# Questions at the Interface: An Antibody Fv Against a Peptidyl-Prolyl Cis-Trans Isomerase

The target is a peptidyl-prolyl cis-trans isomerase.

Target: MSVQLPTATGSFGDKPEISFPTPNAPEGLQVEVLEQGTGDTVEVGQTIVVNYLGQSWGGGVFDNSWDRGQTISFPIGVGMVIGGWDEGLPGKQIGSRVLLSIPPELGYGPRGVPQAGIGPNATLVFVVDIVGVE

Starting antibody Fv: VH: QVQLQQSGGGLVQPGGSMKIFCAASGFRKDFIFSDWVRQSPEKGLEWVAEIVLVIGKFETYYAESVKGRFTITRDDSKSRMSLQMNSLRAEDTGIYYCSGERRLLDYWGQGTTVTVSS VL: DIQLTQTPLSLPVSLGDQASISCRSSQSLEDDNGNNNLHWYLQKPGQSPKLLIYKASERESGVPDRFSGSGSGTDFTLKISSVEAEDLGVYFCSQFSYPMTFGGGTKLEIK

Structure prediction before any mutation:
């Protein structure tokens, strides 16, 4: 069977709702461009500006930028975010909506961040809108 | 590869304050978690505080015994973590280890002794 | 808070002996993915702790295969098949649910 990835409602700019196809997450990092942007390609070390929503596979949303009402910015590919973002976002075009399925070894590992709603050994699903570069 | 070098510590009176430091040399960018863990003969190993990188920002968490008195700070531009300890008590005496983690407290500093005594 | 209880507190051995150390958790450490989130550390005299075993049974890189971990739920065991002088020190189990806690330690020492 091919890998089944979550779906997300809405388009670039809209707060998505994620639907999971199965109870069990796929192995390894999975990256799907849900909406292809037309801007410049993101390169390692650039400070990118994103909207995002993060959710444990089969669980609840633990964080998102839309409810806070502002984007975040950070240098990509240099260890300022979890490994799944650093591996999955470089090479994408600005204006893209990207779905990431992030295995625990590229997320928060066996420790998790339980106080933030991220359990041990969690596979994390993100929808990331790459808004721009600063 | 990564080495954690601690500094600070020493003798302080009850009610006093102290700041201790942990500096990474070499490769430090991978730390999603940074912690302080202390050790005493009476309590063994005791987690004190953590600072964790959650989607581009730091979240901090504290053991109940130190909440409101201790503040953990991380400054990646200086490859440094610190612990500000206020209103110190005799039971805060111990060896303080800093730790950085890609998995589970993978890298530990050498320890620094904090002694709270009159 | 999750309490971890280690037995024995002291384990005198001769070199070459098998050693077995137990850790019991006040709550199950099995997560929704079936992993058992109990970890083992060794603190040699005068040193900081070092990770040996994670997720109950996985050896950290560079850890000799004479170390093995087993168990699930609330009951966990660390075994050393043939103790060497470099294995002496205090063994701690740990768990990382909030708040992080450690067992009281087991001192492995020469008879």
């Amino acid at each position: 069977m091919s890998v089944q990835l979550p779906t997300a409602t809405g388009s670039f700019g809209d707060k998505p709702e994620i639907s999971f196809p199965t109870p069990n997450a796929p192995e390894g990092l999975q990256v799907e461009v849900l909406e292809q942007g037309t801007g410049d390609t993101v390169e390692v070390g650039q400070t990118i500006v994103v909207n995002y929503l993060g959710q444990s596979w089969g669980g609840g949303v633990f964080d998102n930028s839309w409810d806070r009402g502002q984007t975040i910015s950070f240098p990509i590919g240099v260890g300022m975010v979890i490994g799944g973002w650093d591996e999955g976002l470089p090479g994408k075009q600005i204006g893209s909506r990207v779905l990431l399925s992030i295995p625990p070894e590229l997320g928060y590992g066996p420790r998790g961040v339980p106080q933030a709603g991220i359990g041990p050994n969690a596979t994390l699903v993100f929808v990331v809108d790459i808004v721009g570069v600063e | 590869q990564v080495q954690l070098q601690q500094s600070g510590g020493g003798l302080v009176q009850p009610g006093g304050s102290m700041k201790i430091f942990c500096a990474a040399s070499g490769f430090r960018k991978d730390f999603i978690f940074s912690d302080w863990v202390r050790q005493s003969p009476e309590k063994g190993l005791e987690w004190v505080a953590e600072i964790v990188l959650v989607i581009g920002k730091f979240e901090t968490y504290y053991a109940e015994s130190v909440k409101g008195r201790f503040t953990i700070t991380r400054d990646d531009s200086k490859s440094r973590m610190s612990l500000q300890m206020n209103s110190l008590r005799a039971e805060d005496t111990g060896i303080y280890y800093c730790s950085g983690e890609r998995r589970l407290l993978d890298y530990w500093g050498q320890g620094t002794t904090v002694t709270v005594s009159s | 808070d999750i309490q971890l209880t280690q037995t024995p507190l002291s384990l005198p051995v001769s070199l070459g002996d098998q050693a077995s150390i137990s850790c019991r958790s006040s709550q199950s450490l099995e997560d929704d993915n079936g992993n058992n989130n109990l970890h083992w550390y060794l603190q040699k005299p005068g040193q900081s702790p070092k990770l040996l075993i994670y997720k109950a049974s996985e050896r950290e890189s560079g850890v000799p295969d004479r170390f093995s971990g087993s168990g699930s739920g609330t009951d966990f065991t660390l075994k050393i098949s043939s103790v060497e002088a470099e294995d002496l020190g205090v063994y701690f189990c740990s768990q990382f649910s909030y708040p992080m806690t450690f067992g009281g330690g087991t001192k492995l020492e020469i008879k």

Every structure and outcome here is computed, not measured: each effect comes from comparing how a structure prediction model rates the interface before and after a change. Residues are numbered sequentially along each chain shown.

## The loops around Arg111: CDR-H1, CDR-H2, CDR-H3 and CDR-L3

Q: In the starting design, the first parent, heavy-chain Asp35 to Tyr (CDR-H1) is combined with heavy-chain Val52 to Tyr (CDR-H2). What happens?

A: The modelled interface deteriorates sharply, so the parent stays. Asp35 forms a salt bridge with the target's Arg111, while Tyr35 only grazes it. Position 52 rests against target Val113 before and after. Heavy-chain Glu101 also loses its salt bridge with Arg111. A likely reason is that a bulky, uncharged ring replaces a small acid beside a positive charge, though the two mutations are not separated.

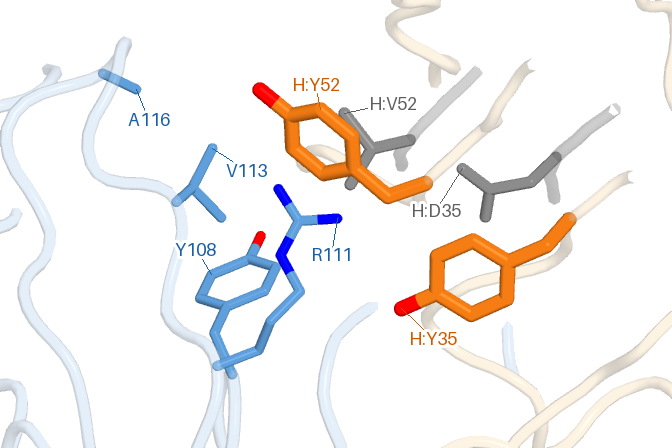
Heavy-chain Val52 to Tyr and Asp35 to Tyr, with the old side chains in gray, the new ones in orange and target residues Tyr108, Arg111, Val113 and Ala116 in blue. Dashes in these pictures mark polar contacts in a single prediction; some don't hold up in repeat predictions, and the text doesn't count them.

Q: Heavy-chain Phe33 to Leu (CDR-H1) is paired with heavy-chain Leu104 to Trp (CDR-H3). Does the pair help?

A: No, this variant is predicted to impair binding, and neither mutation is kept. Phe33 lies against target residues Tyr108, Arg111, Gly112 and Val113; Leu33 has no lasting contact with the target. Residue 104 touches target Pro110 either way. Leucine is smaller and has no aromatic ring, which may be why it fails to fill Phe33's place.

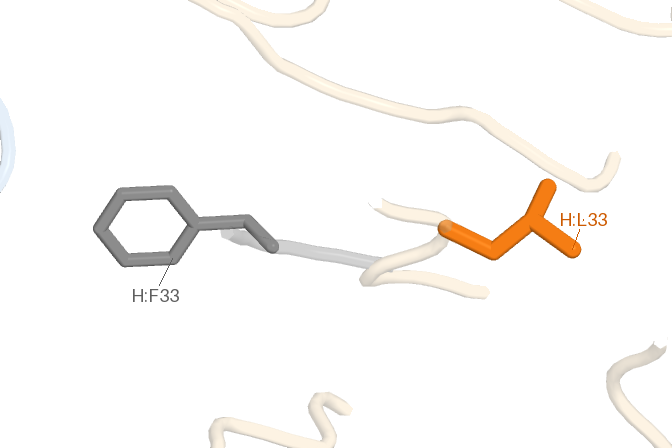
Heavy-chain Phe33 to Leu, with the old binder laid onto the new pose and no target residue close enough to be drawn.

Q: Heavy-chain Glu101 to Asp (CDR-H3) comes with light-chain Phe96 to Trp (CDR-L3). How does the interface respond?

A: It improves in the model, and both mutations enter the new parent. Glu101 gives up its salt bridge with target Arg111, as Asp101 keeps no lasting contact. Light-chain Phe96 touches Arg111 alone, whereas Trp96 covers both Pro110 and Arg111. Heavy-chain Glu50 now also lies against Arg111, and heavy-chain Ile55 reaches target Ile82. The larger aromatic surface of tryptophan plausibly contributes, but the pair is tested only together.

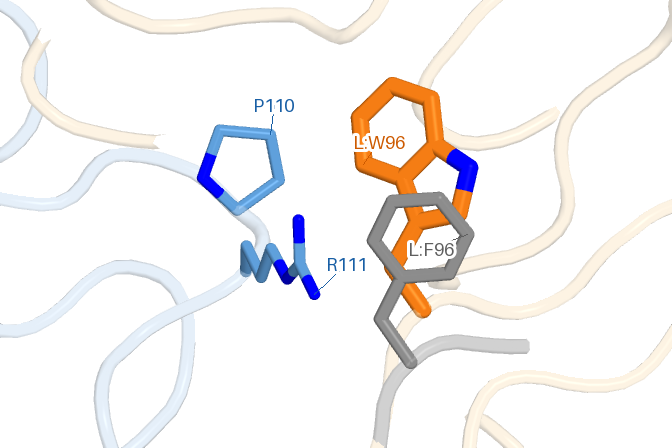
Light-chain Phe96 to Trp beside target residues Pro110 and Arg111.

## Heavy-chain positions 33, 53 and 55, and CDR-L1

Q: Two heavy-chain residues become tyrosine: Phe33 to Tyr (CDR-H1) and Ile55 to Tyr (CDR-H2). Is the added polarity welcome?

A: The modelled interface becomes far worse, and the parent is unchanged. Tyr33 still lies against target Tyr108 and Arg111, and its side chain hydrogen-bonds to the backbone of Tyr108 and Gly112. Ile55 sits among target residues Tyr52, Ile82, Trp85 and Phe126; Tyr55 loses Tyr52 and Ile82 but meets Phe62. One possible reason is that a polar hydroxyl suits this largely hydrophobic surrounding poorly. Which tyrosine costs more remains unknown.

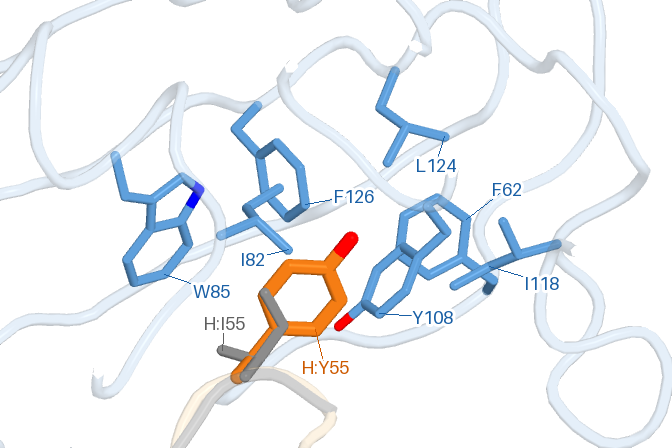
Heavy-chain Ile55 to Tyr near target residues Phe62, Ile82, Trp85, Tyr108, Ile118, Leu124 and Phe126.

Q: Heavy-chain Phe33 to Leu returns in the current parent, now with light-chain Asn33 to Asp (CDR-L1). What is the effect?

A: Binding is predicted to be impaired, and both mutations are dropped. Leu33 again has no lasting target contact, where Phe33 touches Tyr108, Arg111 and Gly112. Light-chain Asn33 hydrogen-bonds through its side chain to the backbone of target Asn121, which Asp33 merely grazes. Heavy-chain Ile32 also leaves target Ile82 and Tyr108. The missing aromatic ring at heavy-chain 33 is a plausible factor, but the light-chain change could share the cost.

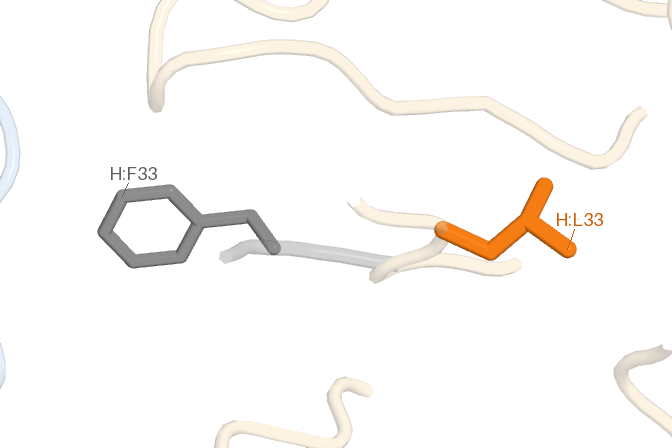
Heavy-chain Phe33 to Leu, with the old binder laid onto the new pose and no target residue close enough to be drawn.

Q: This variant joins heavy-chain Leu53 to Gly (CDR-H2) with light-chain Asp31 to Asn and Asn37 to Phe (both CDR-L1). Where does it lead?

A: The modelled interface deteriorates, so the parent stands. Leu53 rests on target Met80 and Val81; Gly53 keeps only the backbone hydrogen bond to Tyr108. Light-chain Asp31 swaps a hydrogen bond to target Asn121 for a light touch on Pro120. Phe37 gives up its hydrogen bond to Asn121 but presses on Pro110, Pro120 and Asn121. Lost hydrophobic and polar contacts probably outweigh that new surface, with no way to divide the blame.

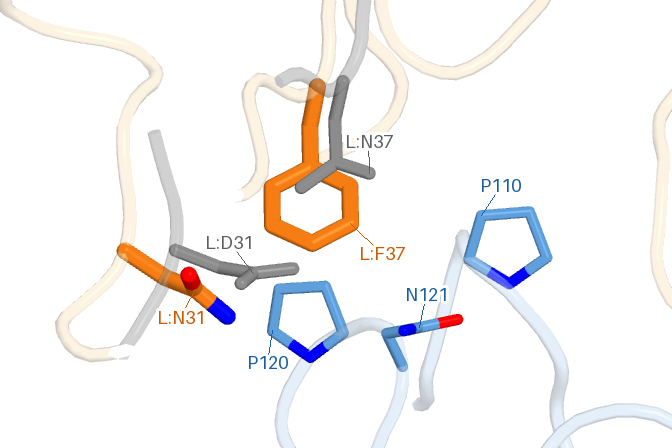
Light-chain Asn37 to Phe and Asp31 to Asn near target residues Pro110, Pro120 and Asn121.

## The heavy-chain loops, from Arg111 to Phe74

Q: Heavy-chain Asp35 to Trp (CDR-H1) is tried with heavy-chain Arg102 to Gly (CDR-H3). Can the interface absorb both?

A: Not according to the model: the interface is worse, and neither mutation is carried forward. Asp35 loses its salt bridge with target Arg111, and Trp35 finds no lasting contact. Arg102 only skims several target residues, including Gly79, Val81 and Asp86, and Gly102 loses even that. As with tyrosine at 35, a large uncharged ring seems a poor substitute for the small acid, although the glycine may also contribute.

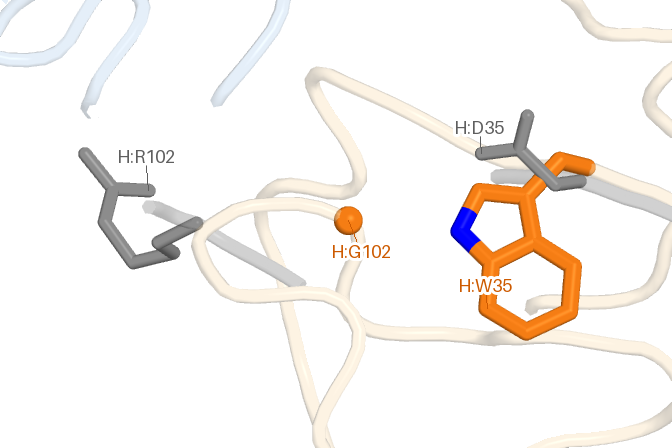
Heavy-chain Arg102 to Gly and Asp35 to Trp, with the old binder laid onto the new pose and no target residue close enough to be drawn.

Q: Heavy-chain Lys29 to Gly (CDR-H1) is combined with heavy-chain Gly56 to Thr (CDR-H2). What changes?

A: The variant is predicted to improve binding and becomes the parent, carrying both mutations. Residue 29 has no lasting target contact before or after. Gly56 only brushes target Met80 and Val81, while Thr56 settles against Phe74. Heavy-chain Lys57 also no longer sits near the like-charged target Arg68. The likeliest contribution is the side chain that threonine adds where glycine has none.

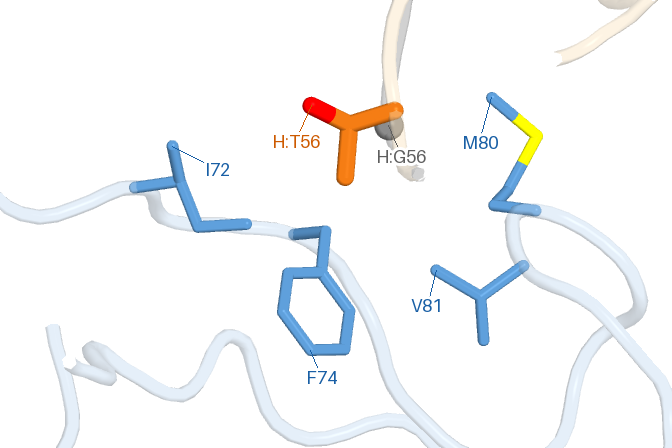
Heavy-chain Gly56 to Thr near target residues Ile72, Phe74, Met80 and Val81.

Q: Two heavy-chain acids change at once: Asp35 to Met (CDR-H1) and Glu50 to Asp (CDR-H2). How much do they matter?

A: The modelled interface is essentially unchanged, and the parent is retained. Met35 only grazes target Arg111, losing Asp35's salt bridge, but Asp50 preserves the one made by Glu50. Light-chain Tyr98 gains a hydrogen bond to Arg111 and touches Pro114, while heavy-chain Phe33 leaves Val113. The remaining acid and the new tyrosine contacts may offset the loss at 35.

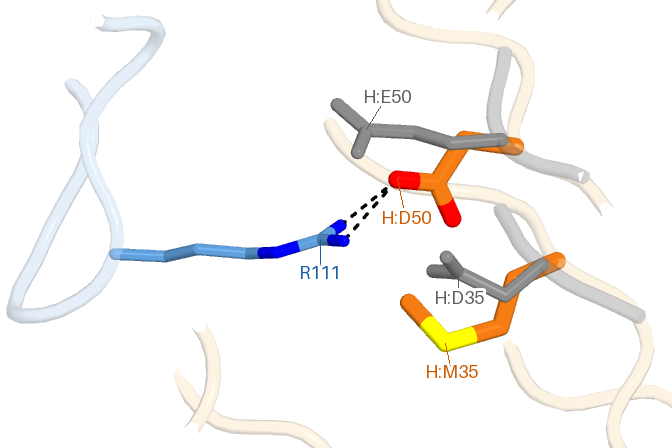
Heavy-chain Glu50 to Asp and Asp35 to Met beside target residue Arg111.

## The tips of CDR-H1, CDR-H2 and CDR-H3, and CDR-L1

Q: Heavy-chain Asp30 to Ala (CDR-H1) is paired with light-chain Leu38 to Val (CDR-L1). Does the interface notice?

A: Hardly: predicted binding stays about level, and the parent remains. Asp30 just grazes target Gly79, whereas Ala30 shares a backbone-to-backbone hydrogen bond with it. Light-chain residue 38 has no lasting target contact in either form. The aspartate side chain appears to matter little here, since the new bond involves only backbone.

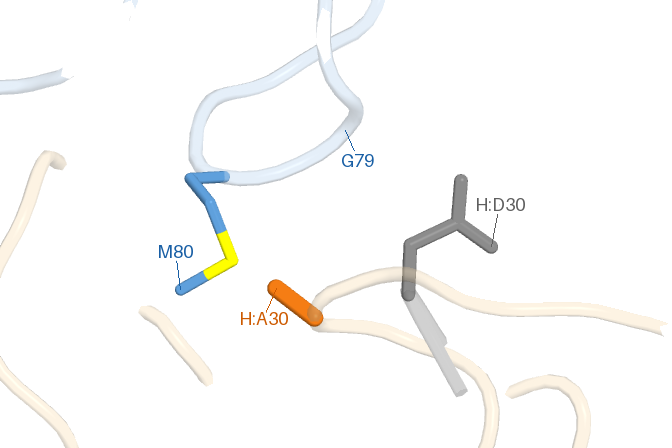
Heavy-chain Asp30 to Ala near target residues Gly79 and Met80.

Q: Heavy-chain Leu53 to Ile (CDR-H2) is joined by light-chain Asp31 to Leu (CDR-L1). Are these exchanges tolerated?

A: Yes, with no real change in the modelled interface, though the parent is kept. Ile53 holds the same contact with target Met80 and the same backbone hydrogen bond to Tyr108. Light-chain Leu31 loses Asp31's hydrogen bond to target Asn121 but lies against both Pro120 and Asn121. Similar size and hydrophobicity probably explain why isoleucine can stand in for leucine.

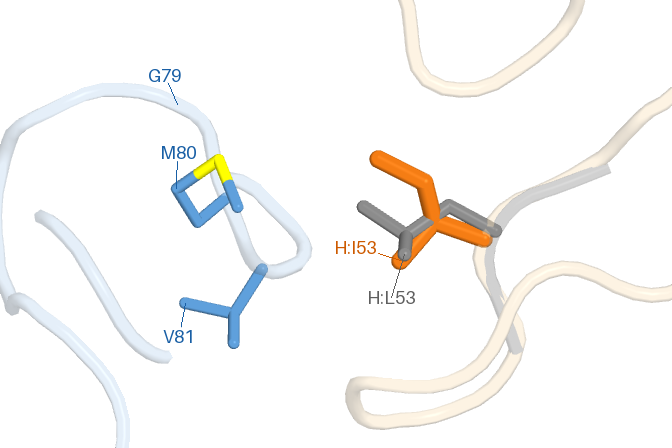
Heavy-chain Leu53 to Ile near target residues Gly79, Met80 and Val81.

Q: Three heavy-chain residues change: Arg28 to Lys (CDR-H1), with Arg103 to Asp and Leu105 to Lys (both CDR-H3). What is the net effect?

A: The modelled interface improves, and all three mutations join the parent. The contacts explain this only partly. Arg103 loses a salt bridge with target Glu87, and Asp103 merely grazes Gly83, Glu105 and Leu106. Lys28 skims Val78, and residue 105 touches nothing lastingly. Meanwhile, unchanged heavy-chain Arg102 lies against target Gly79 and hydrogen-bonds through its side chain to the backbone of Val81. Those new contacts may compensate, but no single mutation can claim the gain.

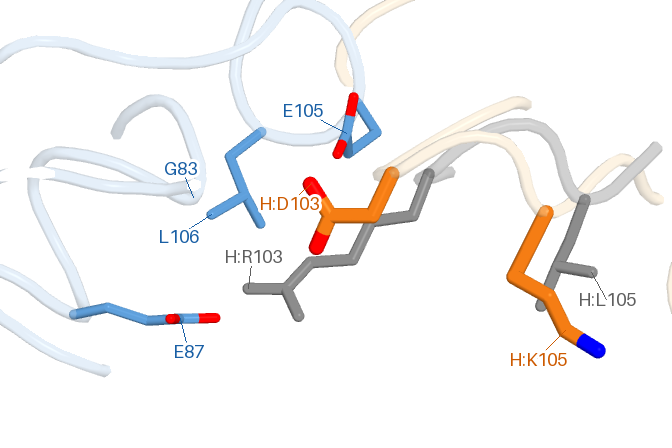
Heavy-chain Arg103 to Asp and Leu105 to Lys near target residues Gly83, Glu87, Glu105 and Leu106.

## CDR-H1 and CDR-H2 again, with CDR-L3, CDR-H3 and CDR-L1

Q: Heavy-chain Asp30 to Ala (CDR-H1) is revisited alongside heavy-chain Val54 to Ile (CDR-H2). Does the larger residue at 54 add anything?

A: No clear difference emerges, so the parent stays. Ala30 keeps the backbone-to-backbone hydrogen bond with target Gly79. Ile54 rests more firmly on target Val113 than Val54 does, but heavy-chain Leu53 leaves Met80 and Val81. The extra hydrophobic contact at 54 may simply be offset by the loss next door.

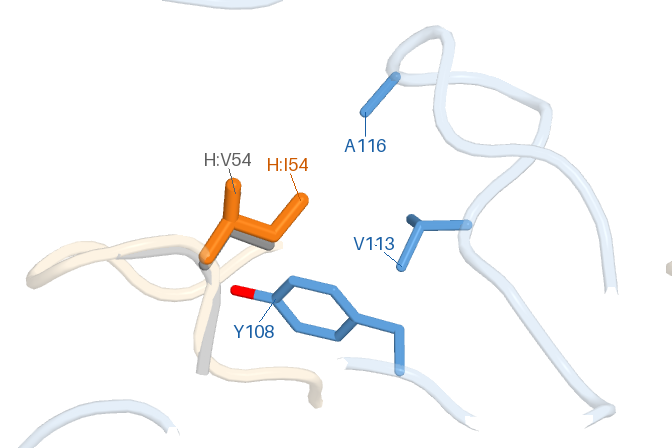
Heavy-chain Val54 to Ile near target residues Tyr108, Val113 and Ala116.

Q: Heavy-chain Thr56 to Gly (CDR-H2) is tested with light-chain Tyr98 to Phe (CDR-L3). What follows?

A: The variant is predicted to impair binding, and the parent keeps Thr56 and Tyr98. Thr56 lies against target Phe74, but Gly56 only brushes Val81. Light-chain residue 98 stays against target Gln115 in both forms. Removing threonine's side chain is a plausible cause, although loss of the tyrosine hydroxyl cannot be excluded.

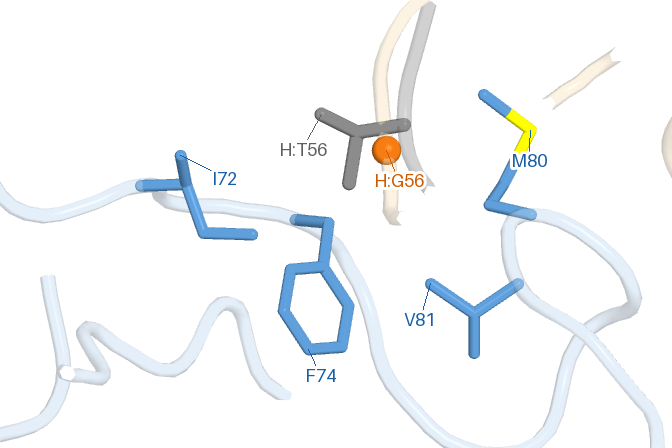
Heavy-chain Thr56 to Gly near target residues Ile72, Phe74, Met80 and Val81.

Q: Heavy-chain Arg102 to Asn (CDR-H3) is combined with light-chain Asp31 to Tyr (CDR-L1). How does the pair fare?

A: The modelled interface deteriorates heavily, and neither mutation is adopted. Arg102 touches target Gly79, hydrogen-bonds to the backbone of Val81 and forms a salt bridge with Asp86; Asn102 keeps none of this. Light-chain Tyr31 gains contacts with Pro110, Pro120 and Asn121, yet light-chain Asn35, Asn37 and Lys55 lose theirs. Asparagine's lack of positive charge is a likely factor, but the tyrosine may also do harm.

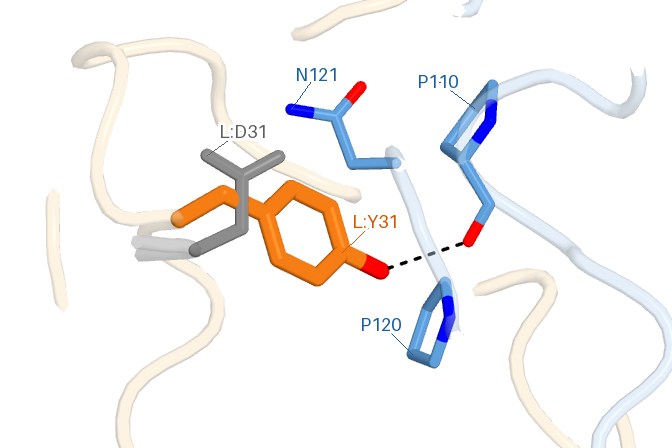
Light-chain Asp31 to Tyr, with the old binder laid onto the new pose, near target residues Pro110, Pro120 and Asn121.

## The final design

The last parent is the overall best, and its interface is predicted to be far better than the starting design's. It carries heavy-chain Arg28 to Lys, Lys29 to Gly, Gly56 to Thr, Glu101 to Asp, Arg103 to Asp and Leu105 to Lys, plus light-chain Phe96 to Trp.

Final antibody Fv: VH: QVQLQQSGGGLVQPGGSMKIFCAASGFKGDFIFSDWVRQSPEKGLEWVAEIVLVITKFETYYAESVKGRFTITRDDSKSRMSLQMNSLRAEDTGIYYCSGDRDLKDYWGQGTTVTVSS VL: DIQLTQTPLSLPVSLGDQASISCRSSQSLEDDNGNNNLHWYLQKPGQSPKLLIYKASERESGVPDRFSGSGSGTDFTLKISSVEAEDLGVYFCSQWSYPMTFGGGTKLEIK

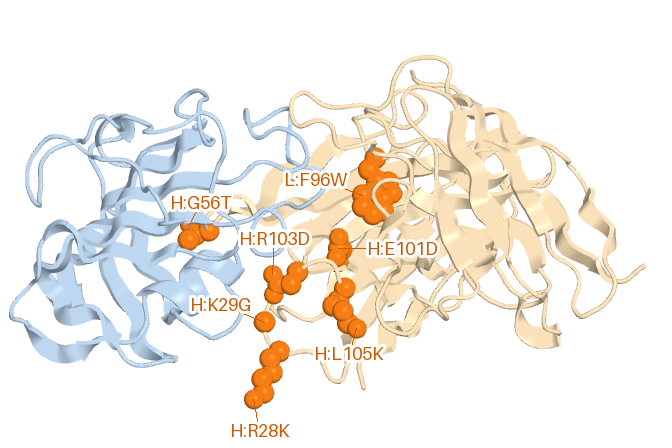
The whole final complex, with the target in pale blue, the binder in pale orange and the side chains that differ from the start as orange spheres.

## What this target wants from a binder

Around target Arg111, the predictions favor acids and aromatics together. Heavy-chain Glu50 and Asp35 supply negative charge. Methionine at 35 is tolerated when an acid remains at 50, but both variants with a large ring at 35 do worse. Heavy-chain Phe33 looks best left alone: leucine and tyrosine there both accompany losses, always beside another mutation. Light-chain Trp96, which covers Pro110 and Arg111, arrives in an improved pair.

In CDR-H2, the predictions favor hydrophobic side chains at 53 and 55, facing Met80 and the Tyr52, Trp85 and Phe126 group. Isoleucine can replace leucine at 53; glycine there and tyrosine at 55 appear only in variants that do worse. Threonine at 56, against Phe74, is favored over glycine in both directions tested, each time with a companion change.

In CDR-H3, a long, positively charged residue at 102 suits Asp86 and the backbone of Val81; glycine and asparagine both accompany losses. At heavy-chain 30, the backbone seems to matter more than the side chain.

On the light chain, polar CDR-L1 residues meet Asn121. Leucine at 31 is tolerated, while asparagine and tyrosine there appear in poorer combinations. The things to avoid, then, are bulky rings at heavy-chain 35, lost side chains at 53, 56 and 102, and the assumption that a new contact always outweighs those it displaces.